Shaping an antibody Fv against dihydroorotate dehydrogenase

An arginine in a loop of the target, dihydroorotate dehydrogenase from Hyphomicrobiales, meets both chains of our starting antibody. The structures and binding changes described here are the predictions of a computational model, and none has been observed experimentally.

Target: MTLIFKIVPRTMWQEAVDAGVFKGAPIDLTDGFIHFSTAQQVRETAAKHFSGQTDLLLAAFDAETLGEALIWEPSRGGALFPHLYDDLRPGDAIWVRELPLSDKGTHVFPELDG

Starting Fv: VH: QVQLQESGPGLVAPSQSLSITCTVSGFSITYINVNWVRQPPGKGLEWLGMIMYKDRKSYNSALKSRLSISKDNSKSQVFLKMNSLHTDDTARYYCARLVSFSQDYWGQGTTLTVSS VL: DIVLTQSPASLSASVGETVTITCRASGNIGIYLAWYQQKQGKSPQLLVYYADELEDGVPSRFSGSGSGTQYSLKINSLQPDDFGSYYCQHSFELPLTFGGGTKLEIK

Backbone model:
Amino acid sequence: MTLIFKIVPRTMWQEAVDAGVFKGAPIDLTDGFIHFSTAQQVRETAAKHFSGQTDLLLAAFDAETLGEALIWEPSRGGALFPHLYDDLRPGDAIWVRELPLSDKGTHVFPELDG
Amino acid sequence: QVQLQESGPGLVAPSQSLSITCTVSGFSITYINVNWVRQPPGKGLEWLGMIMYKDRKSYNSALKSRLSISKDNSKSQVFLKMNSLHTDDTARYYCARLVSFSQDYWGQGTTLTVSS
Amino acid sequence: DIVLTQSPASLSASVGETVTITCRASGNIGIYLAWYQQKQGKSPQLLVYYADELEDGVPSRFSGSGSGTQYSLKINSLQPDDFGSYYCQHSFELPLTFGGGTKLEIK
């Protein structure tokens, strides 16, 4: 099992759960795929792309469950990131947990190993 | 190497339709988004629309009723169609690749003149 | 739709000066702002992405800054090759929009 992670606002995730499908956040739709991060990447993702945001969730997925539409592609920094070129089923999440913002302005992560 | 090249009719009469082809090389349009942008003479850039994976599309809100974007992945071609042309549609038309939230490669552009 | 307002619309400066161009967004677009340079008769070229990261090959005298709704492009020590037009564009959500542009002319 190789876990990959999606940071998402609670209201956006709840809408996806109600619909049975997550088609992507606005920035996912702009790039044409759903962005994920690995355990090694996700803290930087939060700091860069979600700085200061509250009411976030962290959803964990098994990369093997997502199939051939999950493609590992370099970002402009050269590191490989998991990109899903398909819709995402919220029910395939391994877990969904809170990603709160601390008083210091950084997000507090749950254990990422499982 | 990444390249994009636009080709179009050059001159078209008002009320007719525009068709411009963007031919690409060095990347696959199956996955990677291609944008259309125009620039009237002496004016700024105007985003027209984008075609994405599985033929998902988005269009400029003011022009949506007149625009159609399509692609042929096997030919590495993206097509822009605009109906009911006005003289105000005279512009240079570009295609550009969108990767990581920005247009990193642009075609040279092709000029469309709408004149009677 | 998110509207980007660039200022100034035009700017005259001499070689060796430092200039700053601003872009204001009508809604929060985070870091999803890019800057493009267009020299007369040429296609636009990407300068800055993610608000403050330089595209490969762009001289370090260019710098971007900002987040949220306020962004700037700074050009230190202007060179003759820097004169032309500059555009901001957001990619936060569809539809994408460009700013109105800033024409930088030699004084």
């Amino acid at each position: 099992m190789t876990l990959i992670f999606k940071i998402v606002p609670r209201t956006m995730w709840q809408e996806a759960v109600d619909a049975g499908v997550f088609k992507g956040a606005p920035i996912d739709l702009t790039d044409g795929f759903i962005h994920f991060s690995t355990a090694q990447q996700v803290r930087e993702t939060a700091a860069k792309h979600f700085s200061g945001q509250t009411d976030l969730l962290l959803a964990a997925f098994d990369a093997e469950t997502l199939g051939e539409a999950l493609i590992w592609e370099p970002s402009r920094g050269g590191a490989l990131f998991p990109h899903l070129y398909d819709d995402l089923r919220p029910g395939d999440a391994i877990w969904v947990r809170e990603l709160p913002l601390s008083d210091k302005g950084t997000h507090v992560f749950p254990e990422l190993d499982g | 190497q990444v390249q994009l090249q636009e080709s179009g009719p050059g001159l078209v009469a008002p009320s007719q339709s525009l068709s411009i082809t963007c031919t690409v090389s060095g990347f696959s349009i199956t996955y990677i988004n291609v944008n259309w942008v125009r620039q009237p003479p002496g004016k700024g850039l105007e985003w027209l629309g984008m075609i994405m994976y599985k033929d998902r599309k988005s269009y400029n809100s003011a022009l949506k009723s007149r625009l159609s974007i399509s692609k042929d992945n096997s030919k590495s071609q993206v097509f822009l169609k605009m109906n009911s042309l006005h003289t105000d549609d005279t512009a240079r038309y570009y295609c550009a690749r969108l990767v990581s939230f920005s247009q990193d490669y642009w075609g040279q552009g092709t000029t469309l003149t709408v004149s009677s | 739709d998110i509207v980007l307002t660039q200022s100034p619309a035009s700017l005259s400066a001499s070689v060796g000066e430092t200039v700053t161009i601003t872009c204001r967004a009508s809604g929060n677009i985070g870091i999803y702002l890019a800057w493009y340079q267009q020299k007369q008769g040429k296609s636009p070229q990407l300068l800055v992405y993610y608000a403050d990261e330089l595209e490969d090959g762009v001289p370090s005298r260019f710098s971007g800054s900002g987040s949220g709704t306020q962004y700037s492009l700074k050009i230190n020590s202007l060179q003759p090759d820097d004169f032309g037009s500059y555009y901001c564009q957001h990619s936060f959500e569809l539809p994408l929009t460009f700013g109105g542009g800033t024409k930088l002319e030699i004084k």

Binder residues carry H: or L: for the heavy or light chain, and target residues have no prefix. Numbering runs sequentially along each chain and follows no antibody scheme.

At the start, that arginine, Arg76, hydrogen bonds to H:Val99 and H:Ser102, lies against L:Tyr49 and pairs with L:Glu55. The heavy chain also reaches Ile71 and Tyr85, the light chain covers Lys48 and His49, and both meet a helix running from Pro26 to Asp31. Each step mutates the incumbent, the best design so far, and is judged against it.

Computed for H:S100N/L:L94K: weaker binding. In the incumbent, H:Ser100 of CDR-H3 rests against Arg76, and L:Leu94 of CDR-L3 against Leu29. The mutant cannot be placed reliably on the target, so no new contacts explain the loss. The starting design stays.

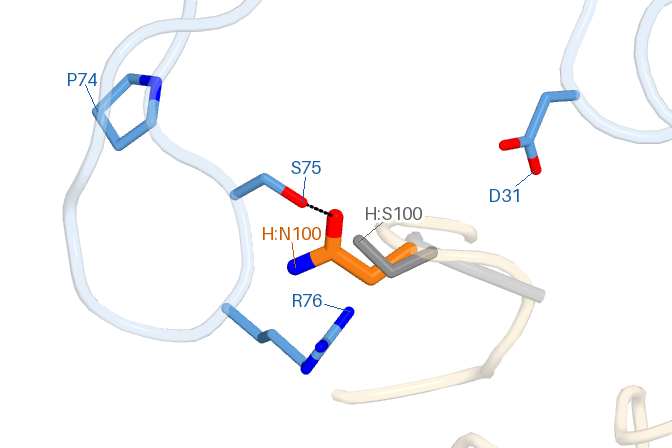
H:S100N near Asp31, Ser75 and Arg76, with the old side chain gray, the new one orange and target residues blue. The close-ups each come from a single predicted structure, whose polar contacts are dashed; the text counts only contacts that most of the models share.

Should the binder carry H:Y31F/L:Y49K, its predicted affinity falls. H:Tyr31 of CDR-H1 lies on Ile71 and Tyr85, and framework L:Tyr49 on Arg76. A lysine beside that arginine may be repelled, but without a trustworthy model of this complex the blame cannot be assigned. Neither mutation is kept.

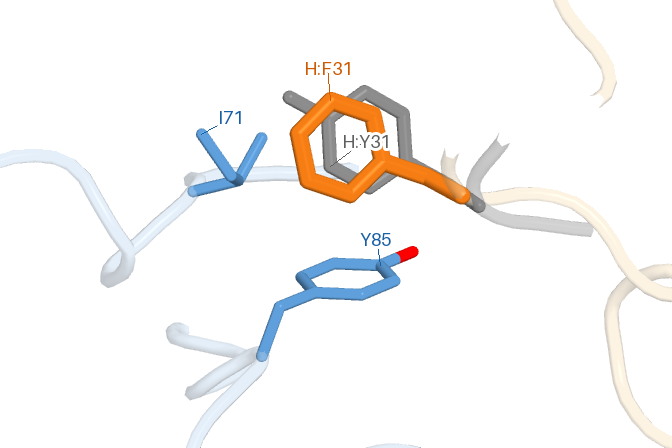
H:Y31F beside Ile71 and Tyr85.

With H:Y31R installed, the Fv is predicted to be a far superior binder. Arginine preserves the packing on Ile71 and Tyr85 and adds a salt bridge to Glu73, on a target strand. It plausibly suits this spot because its long stem can pack while its tip pairs with an acid. Elsewhere, H:Tyr53 gains contact with Gly32 and Asp86, and the H:Ser100 backbone bonds to Asp31. This becomes the incumbent.

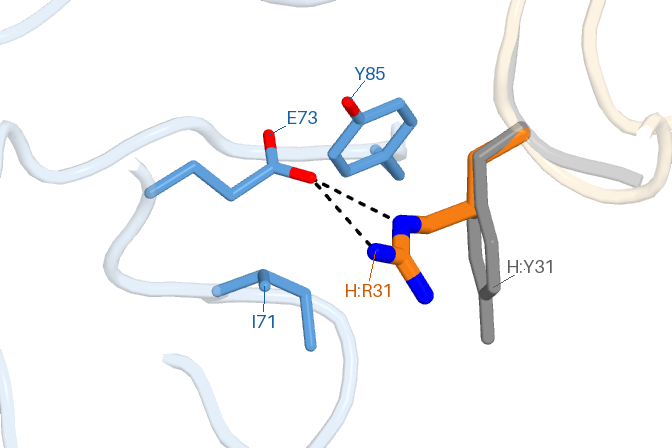
H:Y31R with Ile71, Glu73 and Tyr85.

Under H:L98Q/H:S100R, the modelled interface becomes weaker. In CDR-H3, H:Leu98 only grazes Thr30 and Asp31, whereas glutamine hydrogen bonds to Asp31. H:Arg100 trades the serine's backbone bond to Asp31 for contact with Ser75. Other hydrogen bonds appear, but the Glu73 salt bridge is among the losses and H:Arg56 nears the like-charged Lys23. These costs may outweigh the gains, and the pair is dropped.

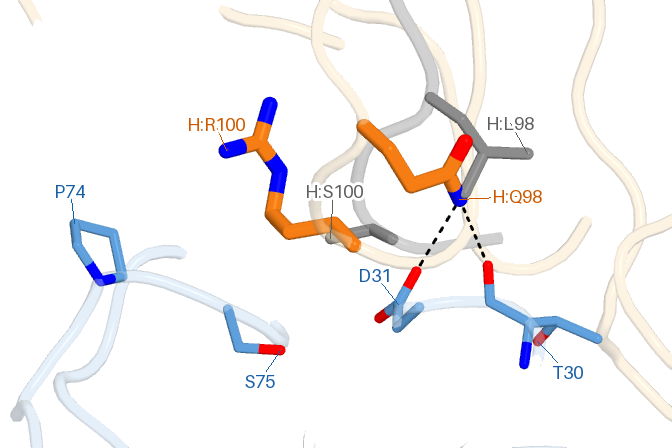
H:L98Q/H:S100R near Thr30, Asp31 and Ser75.

Computed for H:Y53R/H:S100G: essentially unaltered binding. In CDR-H2, arginine keeps the tyrosine's contact with Tyr85 and Asp86, leaves Gly32, bonds to the Asp86 backbone and pairs with Asp87. Glycine retains the backbone bond to Asp31. Since H:Arg31 loses Glu73, one salt bridge may simply replace another. The incumbent stands.

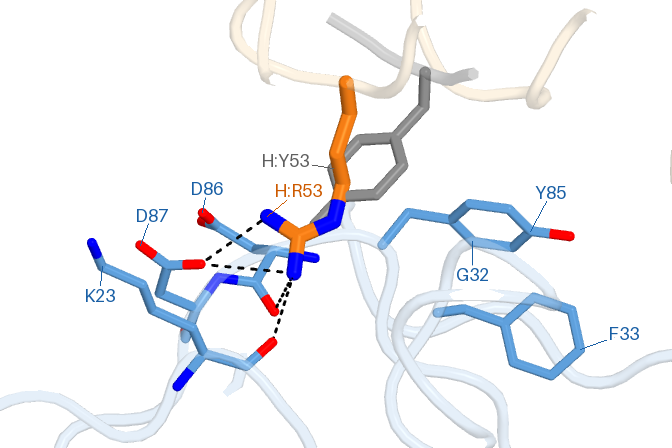
H:Y53R among Gly32, Tyr85, Asp86 and Asp87.

Should the binder carry H:S100D/L:F92Y, its affinity is expected to rise. H:Asp100 gives up the bond to Asp31, settles against Arg76 and bonds to its backbone, putting an acid beside a positive residue. In CDR-L3, the phenylalanine only skims the helix, while tyrosine packs against Pro26 and Ile27 and forms a main-chain hydrogen bond with Ile27. Either mutation could supply the gain, and both are carried forward.

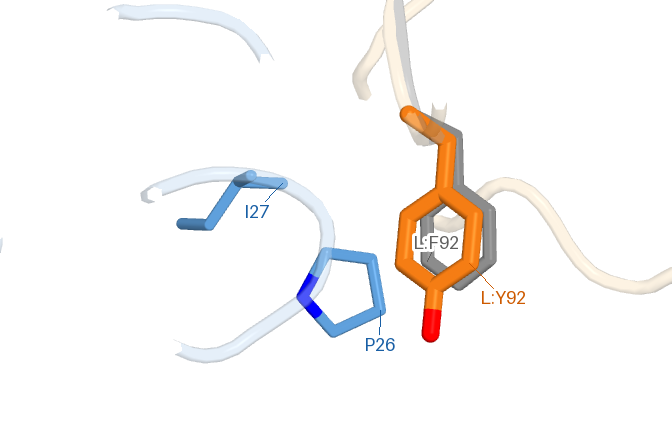
L:F92Y beside Pro26 and Ile27.

With L:E55D installed, the model gives a roughly equivalent binder. By now L:Glu55 of CDR-L2 makes only glancing contact with Arg76, and the shorter aspartate does the same with the same charge. Glutamate stays.

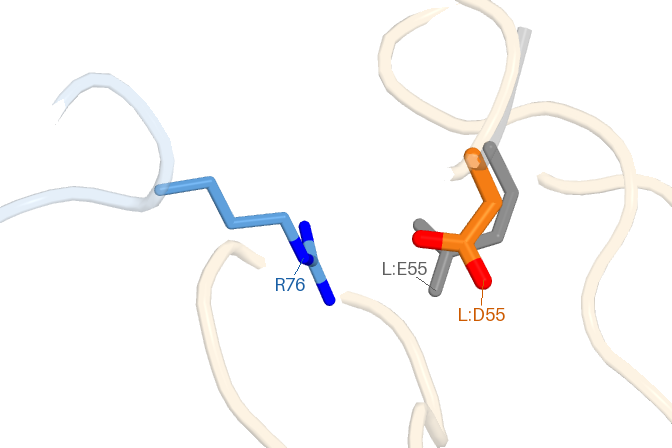
L:E55D near Arg76.

Under L:Y32L/L:Y49F, the predicted interface becomes far weaker. L:Tyr32 of CDR-L1 spans Ile27 and His49 and hydrogen bonds to the histidine, but leucine reaches only Ile27. L:Phe49 still lies on Arg76, as the tyrosine does. Losing His49 is therefore the likelier cause, although neither mutation is tested alone. Both are discarded.

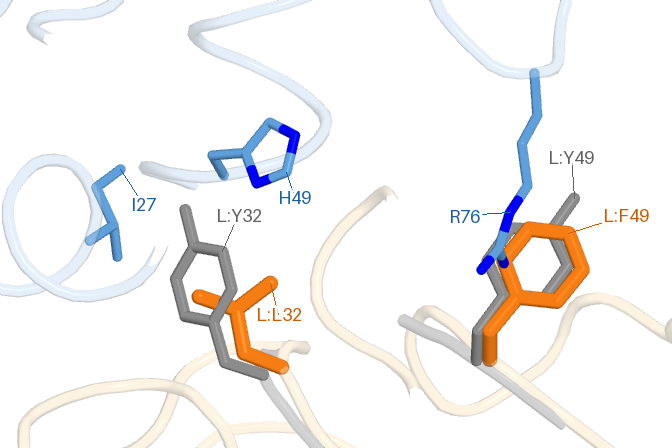
L:Y32L/L:Y49F with Ile27, His49 and Arg76.

Computed for H:M52R: weaker binding. H:Met52 of CDR-H2 brushes the stretch from Leu29 to Gly32, and arginine adds a hydrogen bond to the Leu29 backbone. The contacts do not explain the decline, though partly burying a charge could cost more than that bond returns. Methionine is retained.

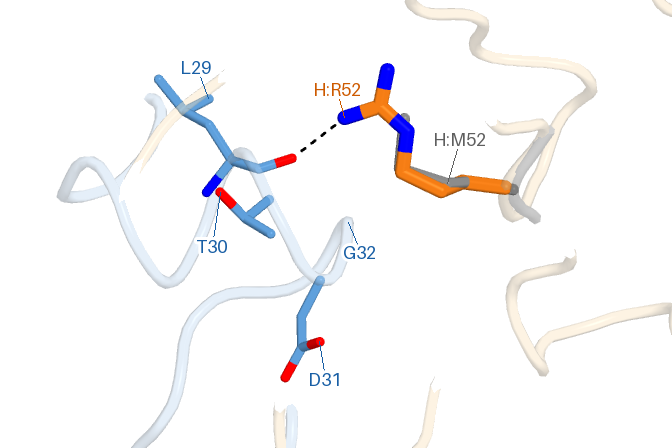
H:M52R alongside Leu29, Thr30, Asp31 and Gly32.

Should the binder carry L:G30F, its computed affinity holds about steady. This CDR-L1 glycine has no lasting contact, while phenylalanine reaches Gln53, and H:Asp100 gains a salt bridge to Arg76. Added contact evidently need not improve a design, and the mutation is left behind.

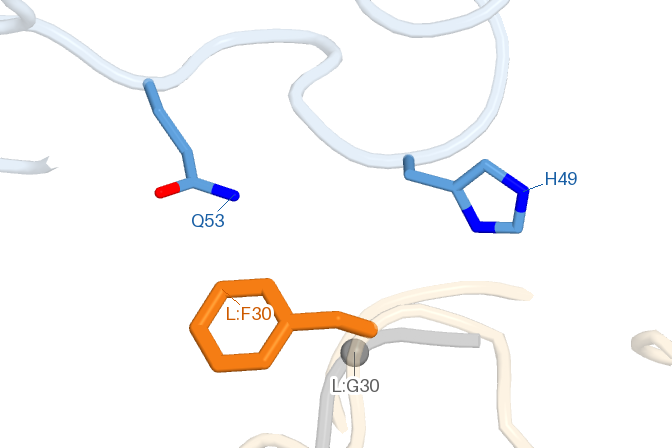
L:G30F near His49 and Gln53.

With L:I31L/L:Y92F installed, the Fv is predicted to be an inferior binder. L:Ile31 of CDR-L1 touches Lys48 and His49, whereas leucine touches only Lys48. L:Phe92 keeps the main-chain bond to Ile27 but loses the packing on Pro26 and Ile27, and L:Tyr50 slips off Lys48. Thinner coverage of both helices is a reasonable explanation. The incumbent stays.

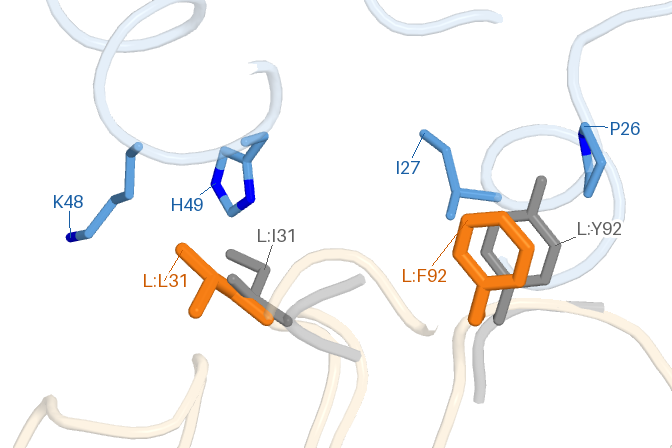
L:I31L/L:Y92F with Pro26, Ile27, Lys48 and His49.

Under L:I31L/L:Y50F, the modelled interface weakens. Leucine again misses His49. In CDR-L2, L:Tyr50 covers Lys48 and His49, but phenylalanine keeps only His49. The leucine is common to this step and the previous one, which suggests that side-chain branching matters here without proving it. Neither mutation survives.

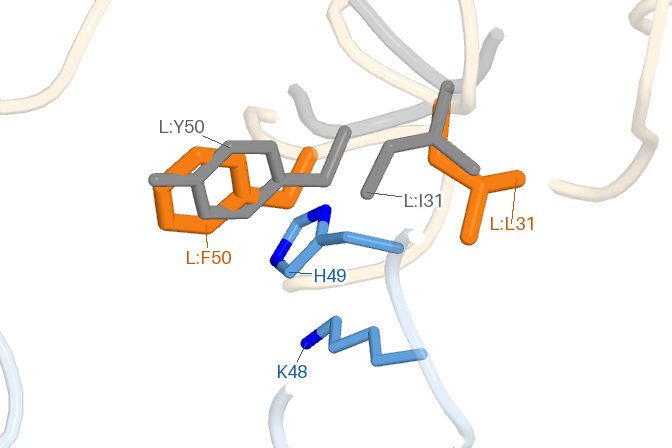
L:I31L/L:Y50F beside Lys48 and His49.

Computed for H:N33G: weaker binding. H:Asn33 of CDR-H1 hydrogen bonds to the Asp31 backbone, and glycine, lacking a side chain, holds no stable contact. L:Tyr92 also loses its packing, and H:Asp100 approaches the like-charged Asp31, while H:Arg56 gains a salt bridge to Asp87. The asparagine probably helps seat the helix, and it is kept.

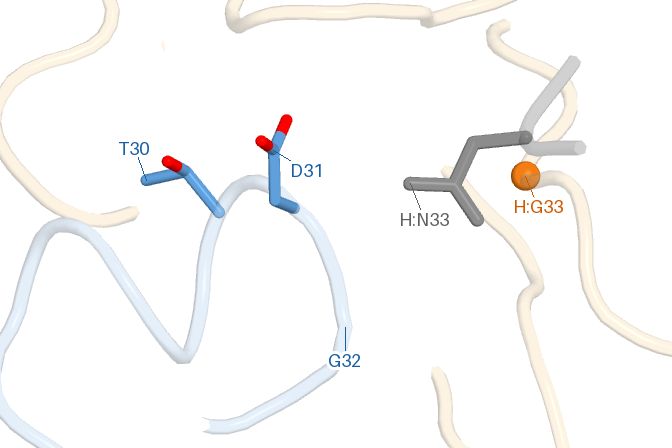
H:N33G near Thr30, Asp31 and Gly32.

Should the binder carry L:Y49W, its predicted affinity stays about level. Tryptophan lies against Arg76 just as tyrosine does, so the larger ring seems to offer nothing extra. Tyrosine remains.

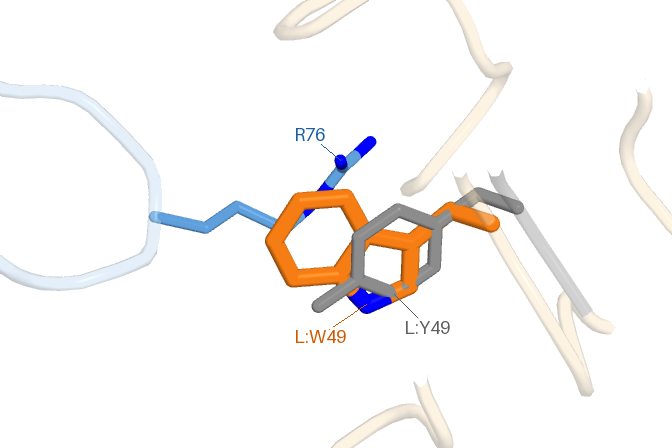
L:Y49W beside Arg76.

With H:F101L/L:E53D installed, the model gives a superior binder. In CDR-H3, leucine keeps the phenylalanine's contacts with Ile27, Thr30 and Asp31 but gives up His35. In CDR-L2, aspartate preserves the salt bridge to Lys48. Meanwhile H:Asp100 gains a salt bridge and a backbone hydrogen bond to Arg76, although L:Tyr92 loses its packing on Ile27. The smaller side chains may let the loops settle more favorably, but their effects cannot be separated. Both are kept.

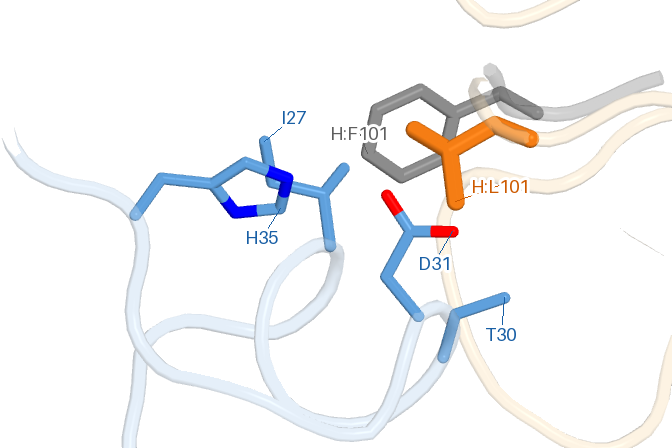
H:F101L among Ile27, Thr30, Asp31 and His35.

The best design overall thus carries H:Y31R/H:S100D/H:F101L and L:E53D/L:F92Y. Its interface is modelled with confidence, and it is predicted to bind far better than the start.

Final Fv: VH: QVQLQESGPGLVAPSQSLSITCTVSGFSITRINVNWVRQPPGKGLEWLGMIMYKDRKSYNSALKSRLSISKDNSKSQVFLKMNSLHTDDTARYYCARLVDLSQDYWGQGTTLTVSS VL: DIVLTQSPASLSASVGETVTITCRASGNIGIYLAWYQQKQGKSPQLLVYYADDLEDGVPSRFSGSGSGTQYSLKINSLQPDDFGSYYCQHSYELPLTFGGGTKLEIK

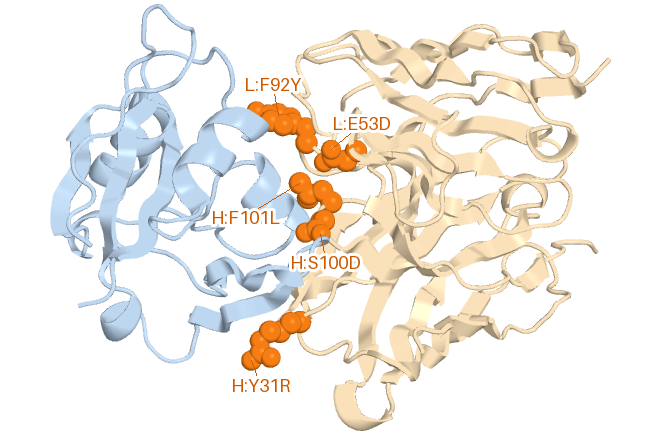
The final complex, with the target pale blue, the binder pale orange and side chains that differ from the start as orange spheres.

What does this target want? The predictions favor a long, positive side chain at H:31, over Ile71 and Tyr85 and near Glu73. Arginine there gives the only large gain traced to a single mutation, although its salt bridge is not among the final model's contacts. Around Arg76, they favor hydrogen bonds from CDR-H3, acids at H:100 and L:55, and an aromatic ring at L:49, where tyrosine and tryptophan serve about equally.

Along the helix from Pro26 to Asp31, the favored arrangement has H:Asn33 bonding to the backbone, with H:Leu101 and L:Tyr92 providing the packing. At Lys48 and His49, it has L:Ile31, L:Tyr32, L:Tyr50 and an acid at L:53. Many of these preferences come from paired mutations and are correspondingly less certain.

The predictions argue against stripping the side chain from H:33, giving up contact with His49, or placing arginine at H:52. They also caution that a new polar contact may bring no benefit when an existing one is lost elsewhere.